Antibody Fv variants against small, acid-soluble spore protein H

A binder at this site had to accommodate charged, polar and hydrophobic groups together. On small, acid-soluble spore protein H from Bacillaceae, a set of strands and an adjoining loop presented glutamates, asparagines and glutamines, which are costly to bury without polar partners, alongside leucine, valine and tyrosine. The structures and binding outcomes here were all computational predictions, and none was measured by experiment.

Target sequence: MRQEVIIIDIQRAQEIMNATNKINVHYRGIPVYLQEVHTNTKTATILPLDELNNEQVVDLDGLFETGP

Starting Fv: VH: EVQLVESGGGLVQPGGSLRLSCAASGFTFSSYTMHWVRQAPGKGLEWVASIRLYSGSTSYADSVKGRFTISADTSKNTAYLQMNSLRAEDTAVYYCARSGPIGTGGSPSPYALYYWGQGTLVTVSS VL: DIQMTQSPSSLSASVGDRVTITCRASQSDLSSYAWYQQKPGKAPKLLIYSADKLQSGVPSRFSGSRSGTDFTLTISSLQPEDFATYYCQQTDVKHRIWTFGQGTKVEIK

Predicted structure:
């Protein structure tokens, strides 16, 4: 059974950051907190949920939304 | 070696303005977050502002929002704090500080202040 | 809106004593913690980061621990050079807000 993943563009990333409900985001299969979107570079600042001191900047096209 | 040197402190009247500088050396400036932390005479530490140099984003304490602006010039390895509408309660020694870089797995941590300058005194008094 | 309560505000101890300083944060689920030492006329110095990790060059008599929103700095055997004021610090990583406790002044008897 294939798990549904949703590619995150700039507009969706901004919606996720502003959402009042929790939206599950992954980077390379790892659950992350989406902290900030950098629209001019198409990058995002993320924090792996199991490594909250490991702040990283990644390409936005590496981020996926997953359904429950 | 990492060095941070503050300058620009002095005596200023209430309602006045002052700009602090933090000259940095010994590291790749653009990979880090720079901070201002102040300490009123005989009082504790109070965080003021941060700028993340890898993204340009800024954060401010509520006590200074709308009055203070943190900025940086990466070509000069210098961070700045523009202080406007100064009040007596802004009287303090102002330290610049650097946290750990991004992308290290959390050691060093971007959420601890590893290096501090010597501080520069700002006195807001009539 | 994070508040830090650091206790005690001051203490006196003898060389060789075990000293414990405690901070309590209001709740935050995305937070990082640190401890600093400040001697008179000097900038603060990092002792502990990420709640329990010892910074390079800091003597092993210093340690940190965390239980929920309570976190503790311990000096296992106080030395004369440990006369200083100690500050805890929290960073709310979600909102990027930094908060210091009010400080604990440690005086050597």
């Amino acid at each position: 059974m294939r798990q549904e993943v949703i590619i995150i563009d700039i507009q969706r990333a901004q919606e996720i950051m502003n959402a009042t409900n929790k939206i599950n985001v992954h980077y390379r299969g790892i659950p992350v907190y989406l902290q900030e979107v950098h629209t001019n570079t198409k990058t995002a600042t993320i924090l792996p949920l199991d490594e909250l001191n490991n702040e990283q900047v990644v390409d936005l096209d590496g981020l996926f939304e997953t359904g429950p | 070696e990492v060095q941070l040197v503050e300058s620009g402190g002095g005596l200023v009247q209430p309602g006045g303005s002052l700009r602090l500088s933090c000259a940095a050396s010994g590291f790749t400036f653009s990979s880090y977050t720079m901070h201002w932390v102040r300490q009123a005479p005989g009082k504790g530490l109070e965080w003021v502002a941060s700028i993340r140099l890898y993204s340009g984003s800024t954060s401010y304490a509520d006590s200074v929002k709308g009055r203070f602006t943190i900025s940086a010039d990466t070509s000069k390895n210098t961070a700045y704090l523009q202080m406007n509408s100064l009040r007596a309660e802004d009287t303090a020694v102002y330290y610049c500080a650097r946290s750990g870089p991004i992308g290290t797995g959390g050691s060093p941590s971007p959420y601890a202040l590893y290096y501090w300058g010597q501080g520069t005194l700002v006195t807001v008094s009539s | 809106d994070i508040q830090m309560t650091q206790s005690p505000s001051s203490l006196s101890a003898s060389v060789g004593d075990r000293v414990t300083i405690t901070c309590r944060a209001s709740q935050s689920d995305l937070s990082s913690y640190a401890w600093y030492q400040q001697k008179p006329g000097k900038a603060p110095k990092l002792l502990i980061y990420s709640a329990d990790k010892l910074q390079s060059g800091v003597p092993s008599r210093f340690s940190g621990s965390r239980s929920g929103t309570d976190f503790t700095l311990t000096i296992s055997s106080l030395q004369p050079e440990d006369f200083a004021t100690y500050y805890c610090q929290q960073t709310d990583v979600k909102h990027r807000i930094w908060t210091f406790g009010q400080g604990t002044k440690v005086e050597i008897k």

Binder residues are marked HC (heavy chain) or LC (light chain), and unmarked residues belong to the target. Numbering runs sequentially along each chain and follows no antibody scheme.

In the starting design, the first baseline, CDR-H3 lay along the target loop from Asn53 to Glu55, while CDR-H2 reached Glu36, Glu55 and Val57. The light chain contacted Tyr33, Gln35, Leu47, Leu52 and Asn53, and LC Arg96 formed salt bridges with Glu36 and Glu55.

(1) Arginine in place of HC Gly103 gave a variant expected to be a weaker binder than the baseline. The glycine had hydrogen-bonded to Glu55, backbone to backbone. With arginine, the complex could not be modeled reliably, so the contacts offered no explanation, and the mutation was dropped.

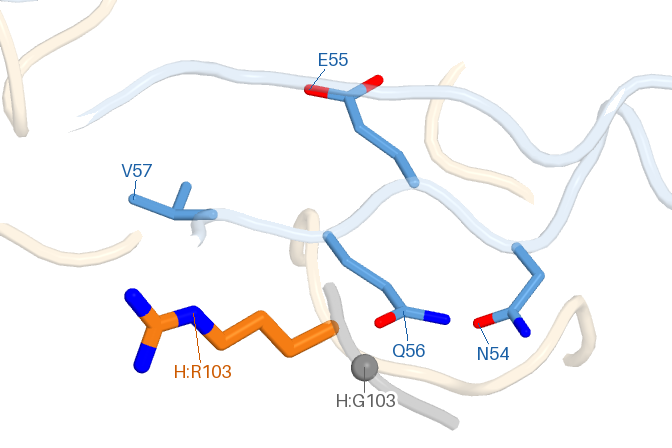
Arginine in place of HC Gly103 near Asn54, Glu55, Gln56 and Val57, with the old side chain gray, the new one orange and target residues blue. Dashes in these pictures mark polar contacts in a single prediction; a bond that most other predictions lack is treated as absent in the text.

(2) With aspartate in place of HC Ser57 and glutamate in place of HC Gly105, weaker binding was expected. The serine had hydrogen-bonded to Glu36, and the glycine backbone to Asn54. No dependable arrangement emerged for the variant. Added negative charge may have been repelled by this acidic site, but neither mutation could be blamed individually, and neither was kept.

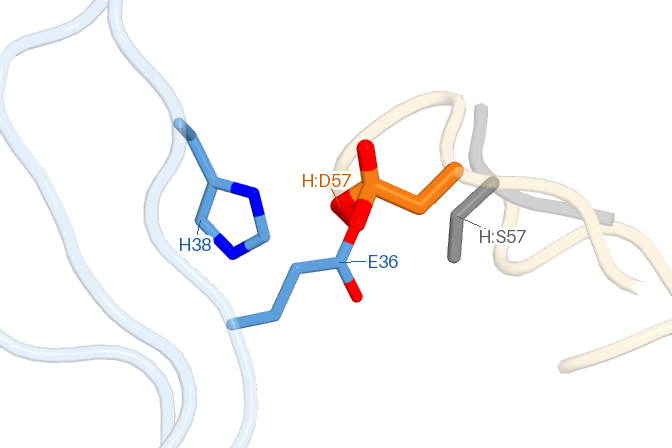
Aspartate in place of HC Ser57, with Glu36 and His38.

(3) Serine in place of HC Gly105, together with aspartate in place of LC Ser32, left expected binding about the same. HC Ser105 only grazed Glu51, Asn53 and Asn54, without the glycine's backbone bond to Asn54. LC Asp32 gave up the serine's hydrogen bond to Asn53 and found no lasting partner. HC Ser109 also lost its bond to Asn53, although new packing of HC Ile102 against Gln56 may have compensated. The baseline stood.

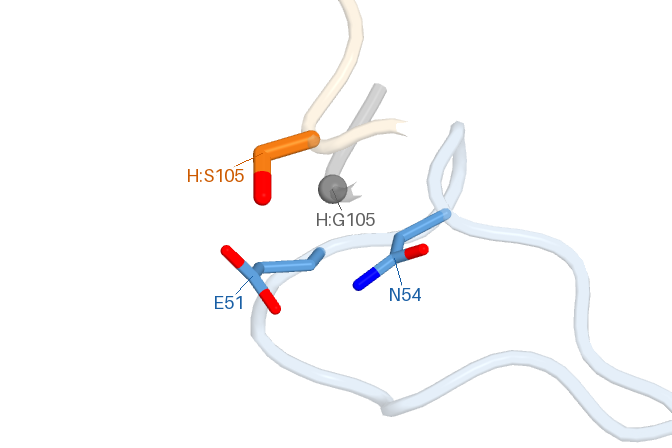
Serine in place of HC Gly105, beside Glu51 and Asn54.

(4) A variant with tryptophan in place of HC Tyr54 and arginine in place of LC Leu30 was expected to bind about as well as the baseline. Tryptophan preserved the tyrosine's packing against Val57 but not its hydrogen bond to Glu55. Arginine merely brushed Leu52, where leucine had rested against Tyr33 and Leu52. Gains elsewhere perhaps balanced these losses: HC Arg52 hydrogen-bonded to Gln35 and formed a salt bridge with Glu55, which HC Pro110 now also contacted. Neither mutation was carried forward.

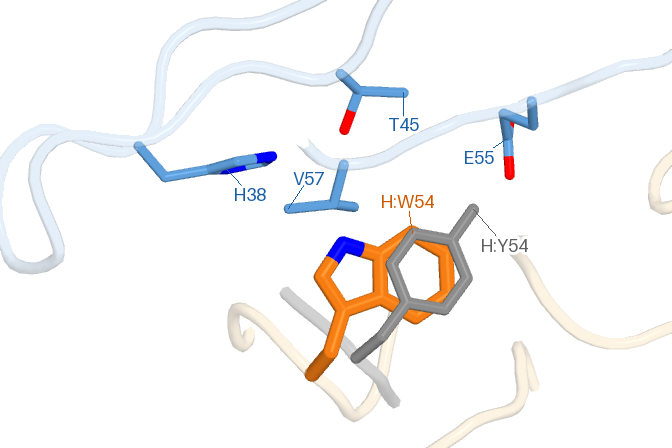
Tryptophan in place of HC Tyr54, among His38, Thr45, Glu55 and Val57.

(5) Lysine in place of HC Tyr54 and glutamine in place of LC Arg96 made no appreciable difference to expected binding. Lysine lay against His38 and Val57, without the tyrosine's bond to Glu55. Glutamine surrendered the arginine's salt bridges to Glu36 and Glu55 and its hydrogen bond to Gln35, which it scarcely reached. HC Arg52 appeared to take over, pairing with Glu55 and packing against Glu36, while HC Ser55 replaced HC Ser57 as a hydrogen-bond partner of Glu36. The starting design remained the baseline.

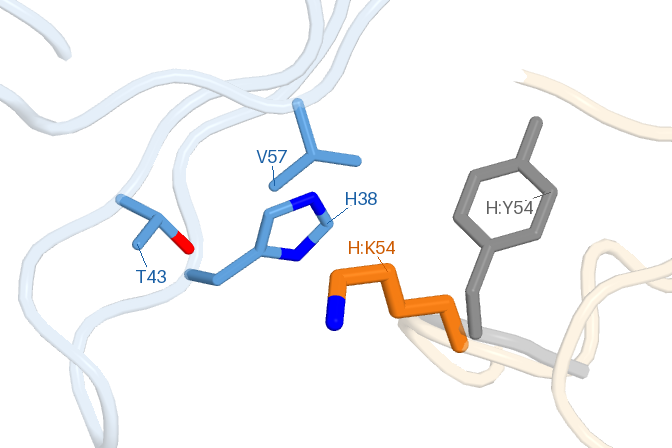
Lysine in place of HC Tyr54 near His38, Thr43 and Val57, with the old binder superimposed on the new pose.

(6) Tryptophan in place of HC Gly106, combined with phenylalanine in place of HC Tyr111, was expected to make a weaker binder. The glycine had only skimmed Asn53 and Asn54, whereas the tyrosine had packed against Asn53 and hydrogen-bonded to Glu55. The variant's position on the target was uncertain. Either extra bulk in the loop or the missing hydroxyl could have been responsible, and both mutations were set aside.

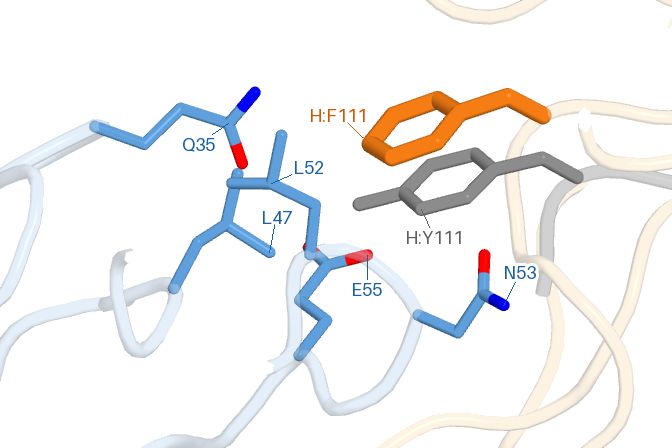
Phenylalanine in place of HC Tyr111, with Gln35, Leu47, Leu52, Asn53 and Glu55.

(7) With methionine in place of HC Gly103 and leucine in place of LC Ser32, the variant was expected to be a stronger binder. Methionine kept the backbone bond to Glu55 and added packing against Gln56. Leucine exchanged the serine's hydrogen bond to Asn53 for packing against Leu52 and Asn53. HC Tyr111 shifted its packing from Asn53 to Glu55 and gained a hydrogen bond to Gln35. Greater nonpolar contact probably helped, though the credit could not be divided. Since methionine fitted, the earlier arginine's difficulty may have been its charge or larger end group. This variant became the baseline.

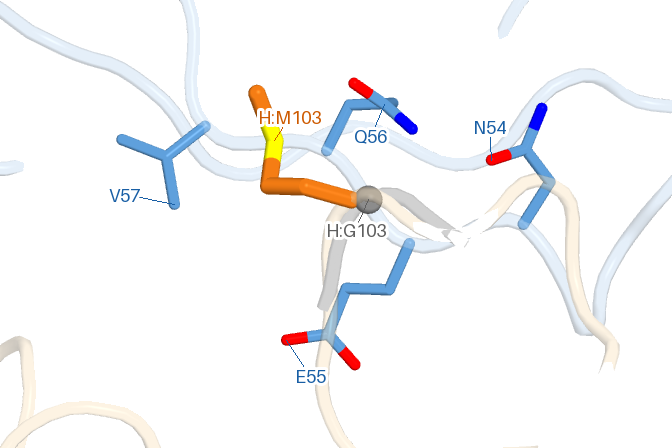
Methionine in place of HC Gly103, alongside Asn54, Glu55, Gln56 and Val57.

(8) Arginine in place of HC Ser109 and tyrosine in place of LC Leu30 weakened expected binding. The serine had packed against and hydrogen-bonded to Asn53, but arginine made only glancing contact with Asn53 and Asn54. Tyrosine held the leucine's contact with Tyr33 and lost Leu52. Although HC Tyr54 gained a hydrogen bond to Thr45, the backbone bonds from HC Met103 to Glu55 and HC Gly105 to Asn54 disappeared, suggesting that CDR-H3 had loosened. The pair was discarded.

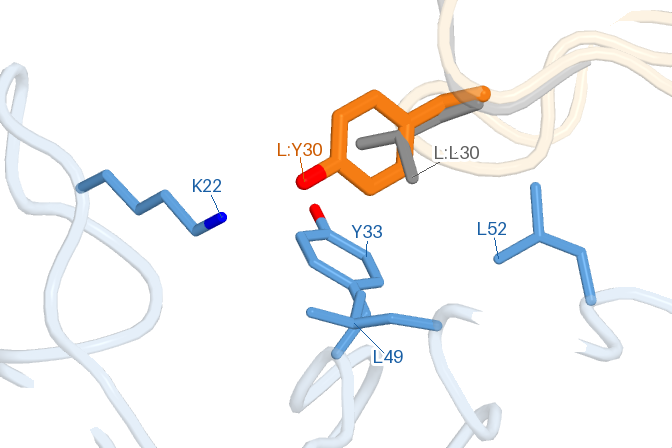
Tyrosine in place of LC Leu30, with Lys22, Tyr33, Leu49 and Leu52.

(9) Serine in place of LC Val93 was expected to produce a far weaker binder. Valine had packed against Leu47 while its backbone hydrogen-bonded to Gln35. The variant yielded no trustworthy complex, but a small polar side chain plausibly left Leu47 without adequate hydrophobic cover. The baseline was unchanged.

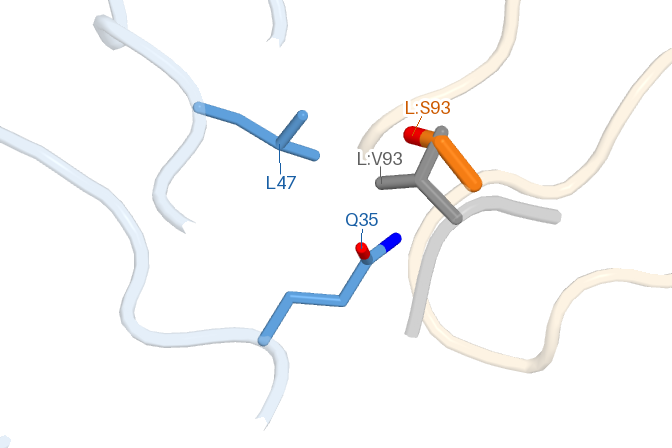
Serine in place of LC Val93, next to Gln35 and Leu47.

(10) For alanine in place of HC Gly105, much weaker binding was expected. The glycine backbone had bonded to Asn54, and the variant could not be placed with confidence. A backbone shape that favors glycine was one possibility, yet serine had been tolerated in variant 3, on the earlier baseline and with another mutation. Any such preference therefore seemed to depend on context. Glycine stayed.

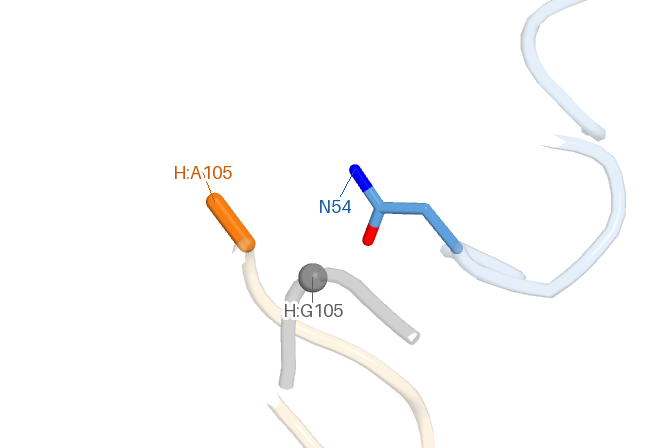
Alanine in place of HC Gly105, near Asn54.

(11) The variant with asparagine in place of both HC Ser55 and HC Thr104 was expected to be a far weaker binder. The serine had only lightly touched Glu36 and His38, and the threonine Asn54 and Gln56. Such marginal contacts did not explain so large a drop, and no reliable model showed the new ones. Neither mutation was retained.

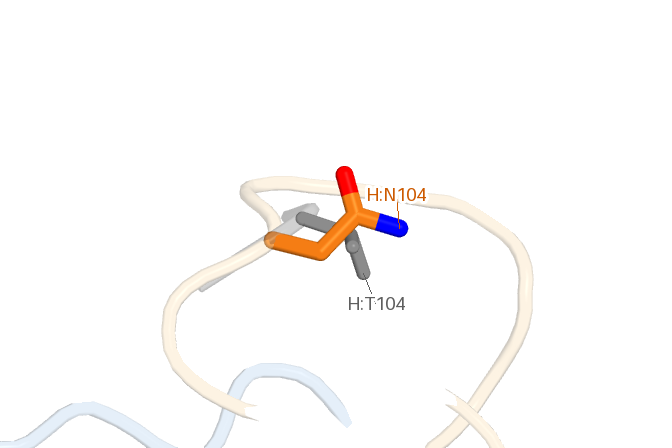
Asparagine in place of HC Thr104, with no target residue near enough to draw.

(12) Alanine in place of HC Ser55 left expected binding essentially level. The serine's faint contact with Glu36 and His38 narrowed to His38 alone, and HC Pro110 stopped packing against Asn53. The hydroxyl thus seemed dispensable in this baseline, although that did not settle which asparagine had mattered in variant 11. Serine was kept.

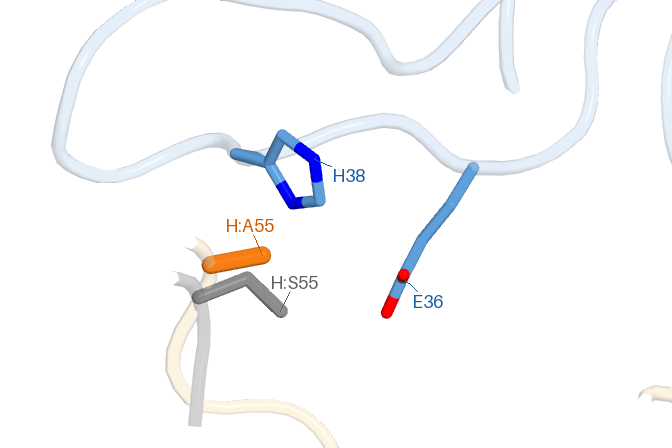
Alanine in place of HC Ser55, beside Glu36 and His38.

(13) Leucine in place of LC Val93 was expected to yield a stronger binder. It preserved the backbone bond to Gln35 and the packing against Leu47, and also reached Leu52. HC Tyr111 gained contact with Leu47 as well. Together with the serine result, this suggested that the position rewarded fuller hydrophobic coverage of the target's leucines. The mutation joined the baseline.

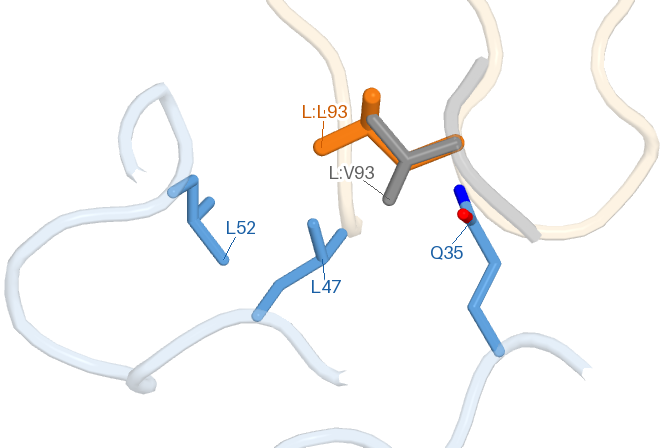
Leucine in place of LC Val93, with Gln35, Leu47 and Leu52.

(14) Proline in place of HC Ile102, paired with serine in place of HC Pro108, strengthened expected binding. HC Pro102 packed against Glu55 and Val57 as isoleucine had, and HC Ser108 just reached Asn53 from a position that had lacked any persistent contact. HC Arg52 gained packing with Thr45, HC Met103 with Val57, and HC Ser55 hydrogen-bonded to Glu36. Packing was lost between HC Ser109 and Asn53, HC Tyr111 and Leu47, and LC Arg96 and Glu36. Relocating a proline may have reshaped CDR-H3 favorably, but neither mutation was isolated. Both entered the baseline.

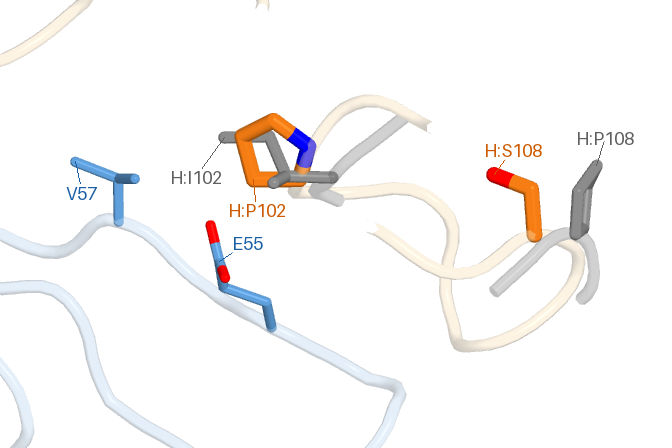
Proline in place of HC Ile102 and serine in place of HC Pro108, with Glu55 and Val57.

(15) With leucine in place of HC Tyr54 and aspartate in place of HC Ser57, a far weaker binder was expected. Leucine lay against His38, abandoning the tyrosine's hydrogen bond to Glu55 and its packing with Val57. Aspartate put a negative charge beside Glu36, where serine had made a hydrogen bond. Among other shifts, HC Arg52 lost its bond to Gln35, while LC Arg96 gained one to that residue's backbone. Charge repulsion would agree with variant 2, but losing the Val57 contact, which tryptophan and lysine had preserved, could also have contributed. The baseline stood.

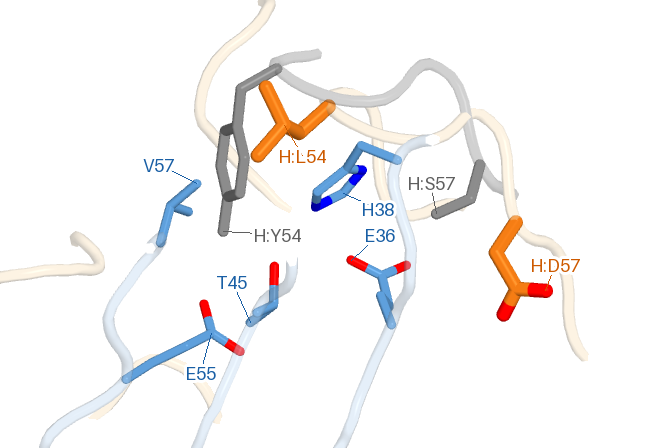
Leucine in place of HC Tyr54 and aspartate in place of HC Ser57, among Glu36, His38, Thr45, Glu55 and Val57.

The best design overall was variant 14, which carried HC Pro102, HC Met103, HC Ser108, LC Leu32 and LC Leu93. It was expected to be a far stronger binder than the starting Fv, with moderate confidence in its modeled interface.

Final Fv: VH: EVQLVESGGGLVQPGGSLRLSCAASGFTFSSYTMHWVRQAPGKGLEWVASIRLYSGSTSYADSVKGRFTISADTSKNTAYLQMNSLRAEDTAVYYCARSGPPMTGGSSSPYALYYWGQGTLVTVSS VL: DIQMTQSPSSLSASVGDRVTITCRASQSDLSLYAWYQQKPGKAPKLLIYSADKLQSGVPSRFSGSRSGTDFTLTISSLQPEDFATYYCQQTDLKHRIWTFGQGTKVEIK

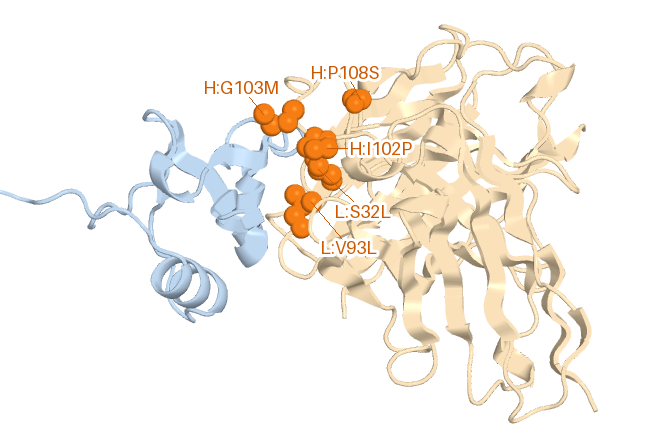
The whole final complex, with the target pale blue, the binder pale orange and side chains that differ from the start as orange spheres.

The predictions favored aliphatic cover over Leu47 and Leu52. The clearest evidence came from LC position 93, where leucine surpassed valine and serine fell far short. LC Leu30 and LC Leu32 extended that cover toward Tyr33 and Asn53, although LC Leu32 was tested only alongside HC Met103. Along the target loop, the favored CDR-H3 kept backbone hydrogen bonds from HC Met103 to Glu55 and HC Gly105 to Asn54, with nonpolar side chains at HC positions 102 and 103 against Val57.

Around Gln35, Glu36 and Glu55, the favored design offered positive charge from HC Arg52 and LC Arg96, and hydroxyls from HC Tyr54, HC Ser55, HC Ser57 and HC Tyr111. Some of these appeared replaceable when neighbors took over their contacts.

Single mutations argued against serine at LC position 93, arginine at HC position 103 and alanine at HC position 105. Paired mutations cautioned, less conclusively, against an acid facing Glu36 and bulky residues at HC positions 106 and 109. Overall, the predictions favored a binder that covered the target's leucines, met its glutamates with cations and hydrogen-bond donors, and kept the CDR-H3 backbone against its loop.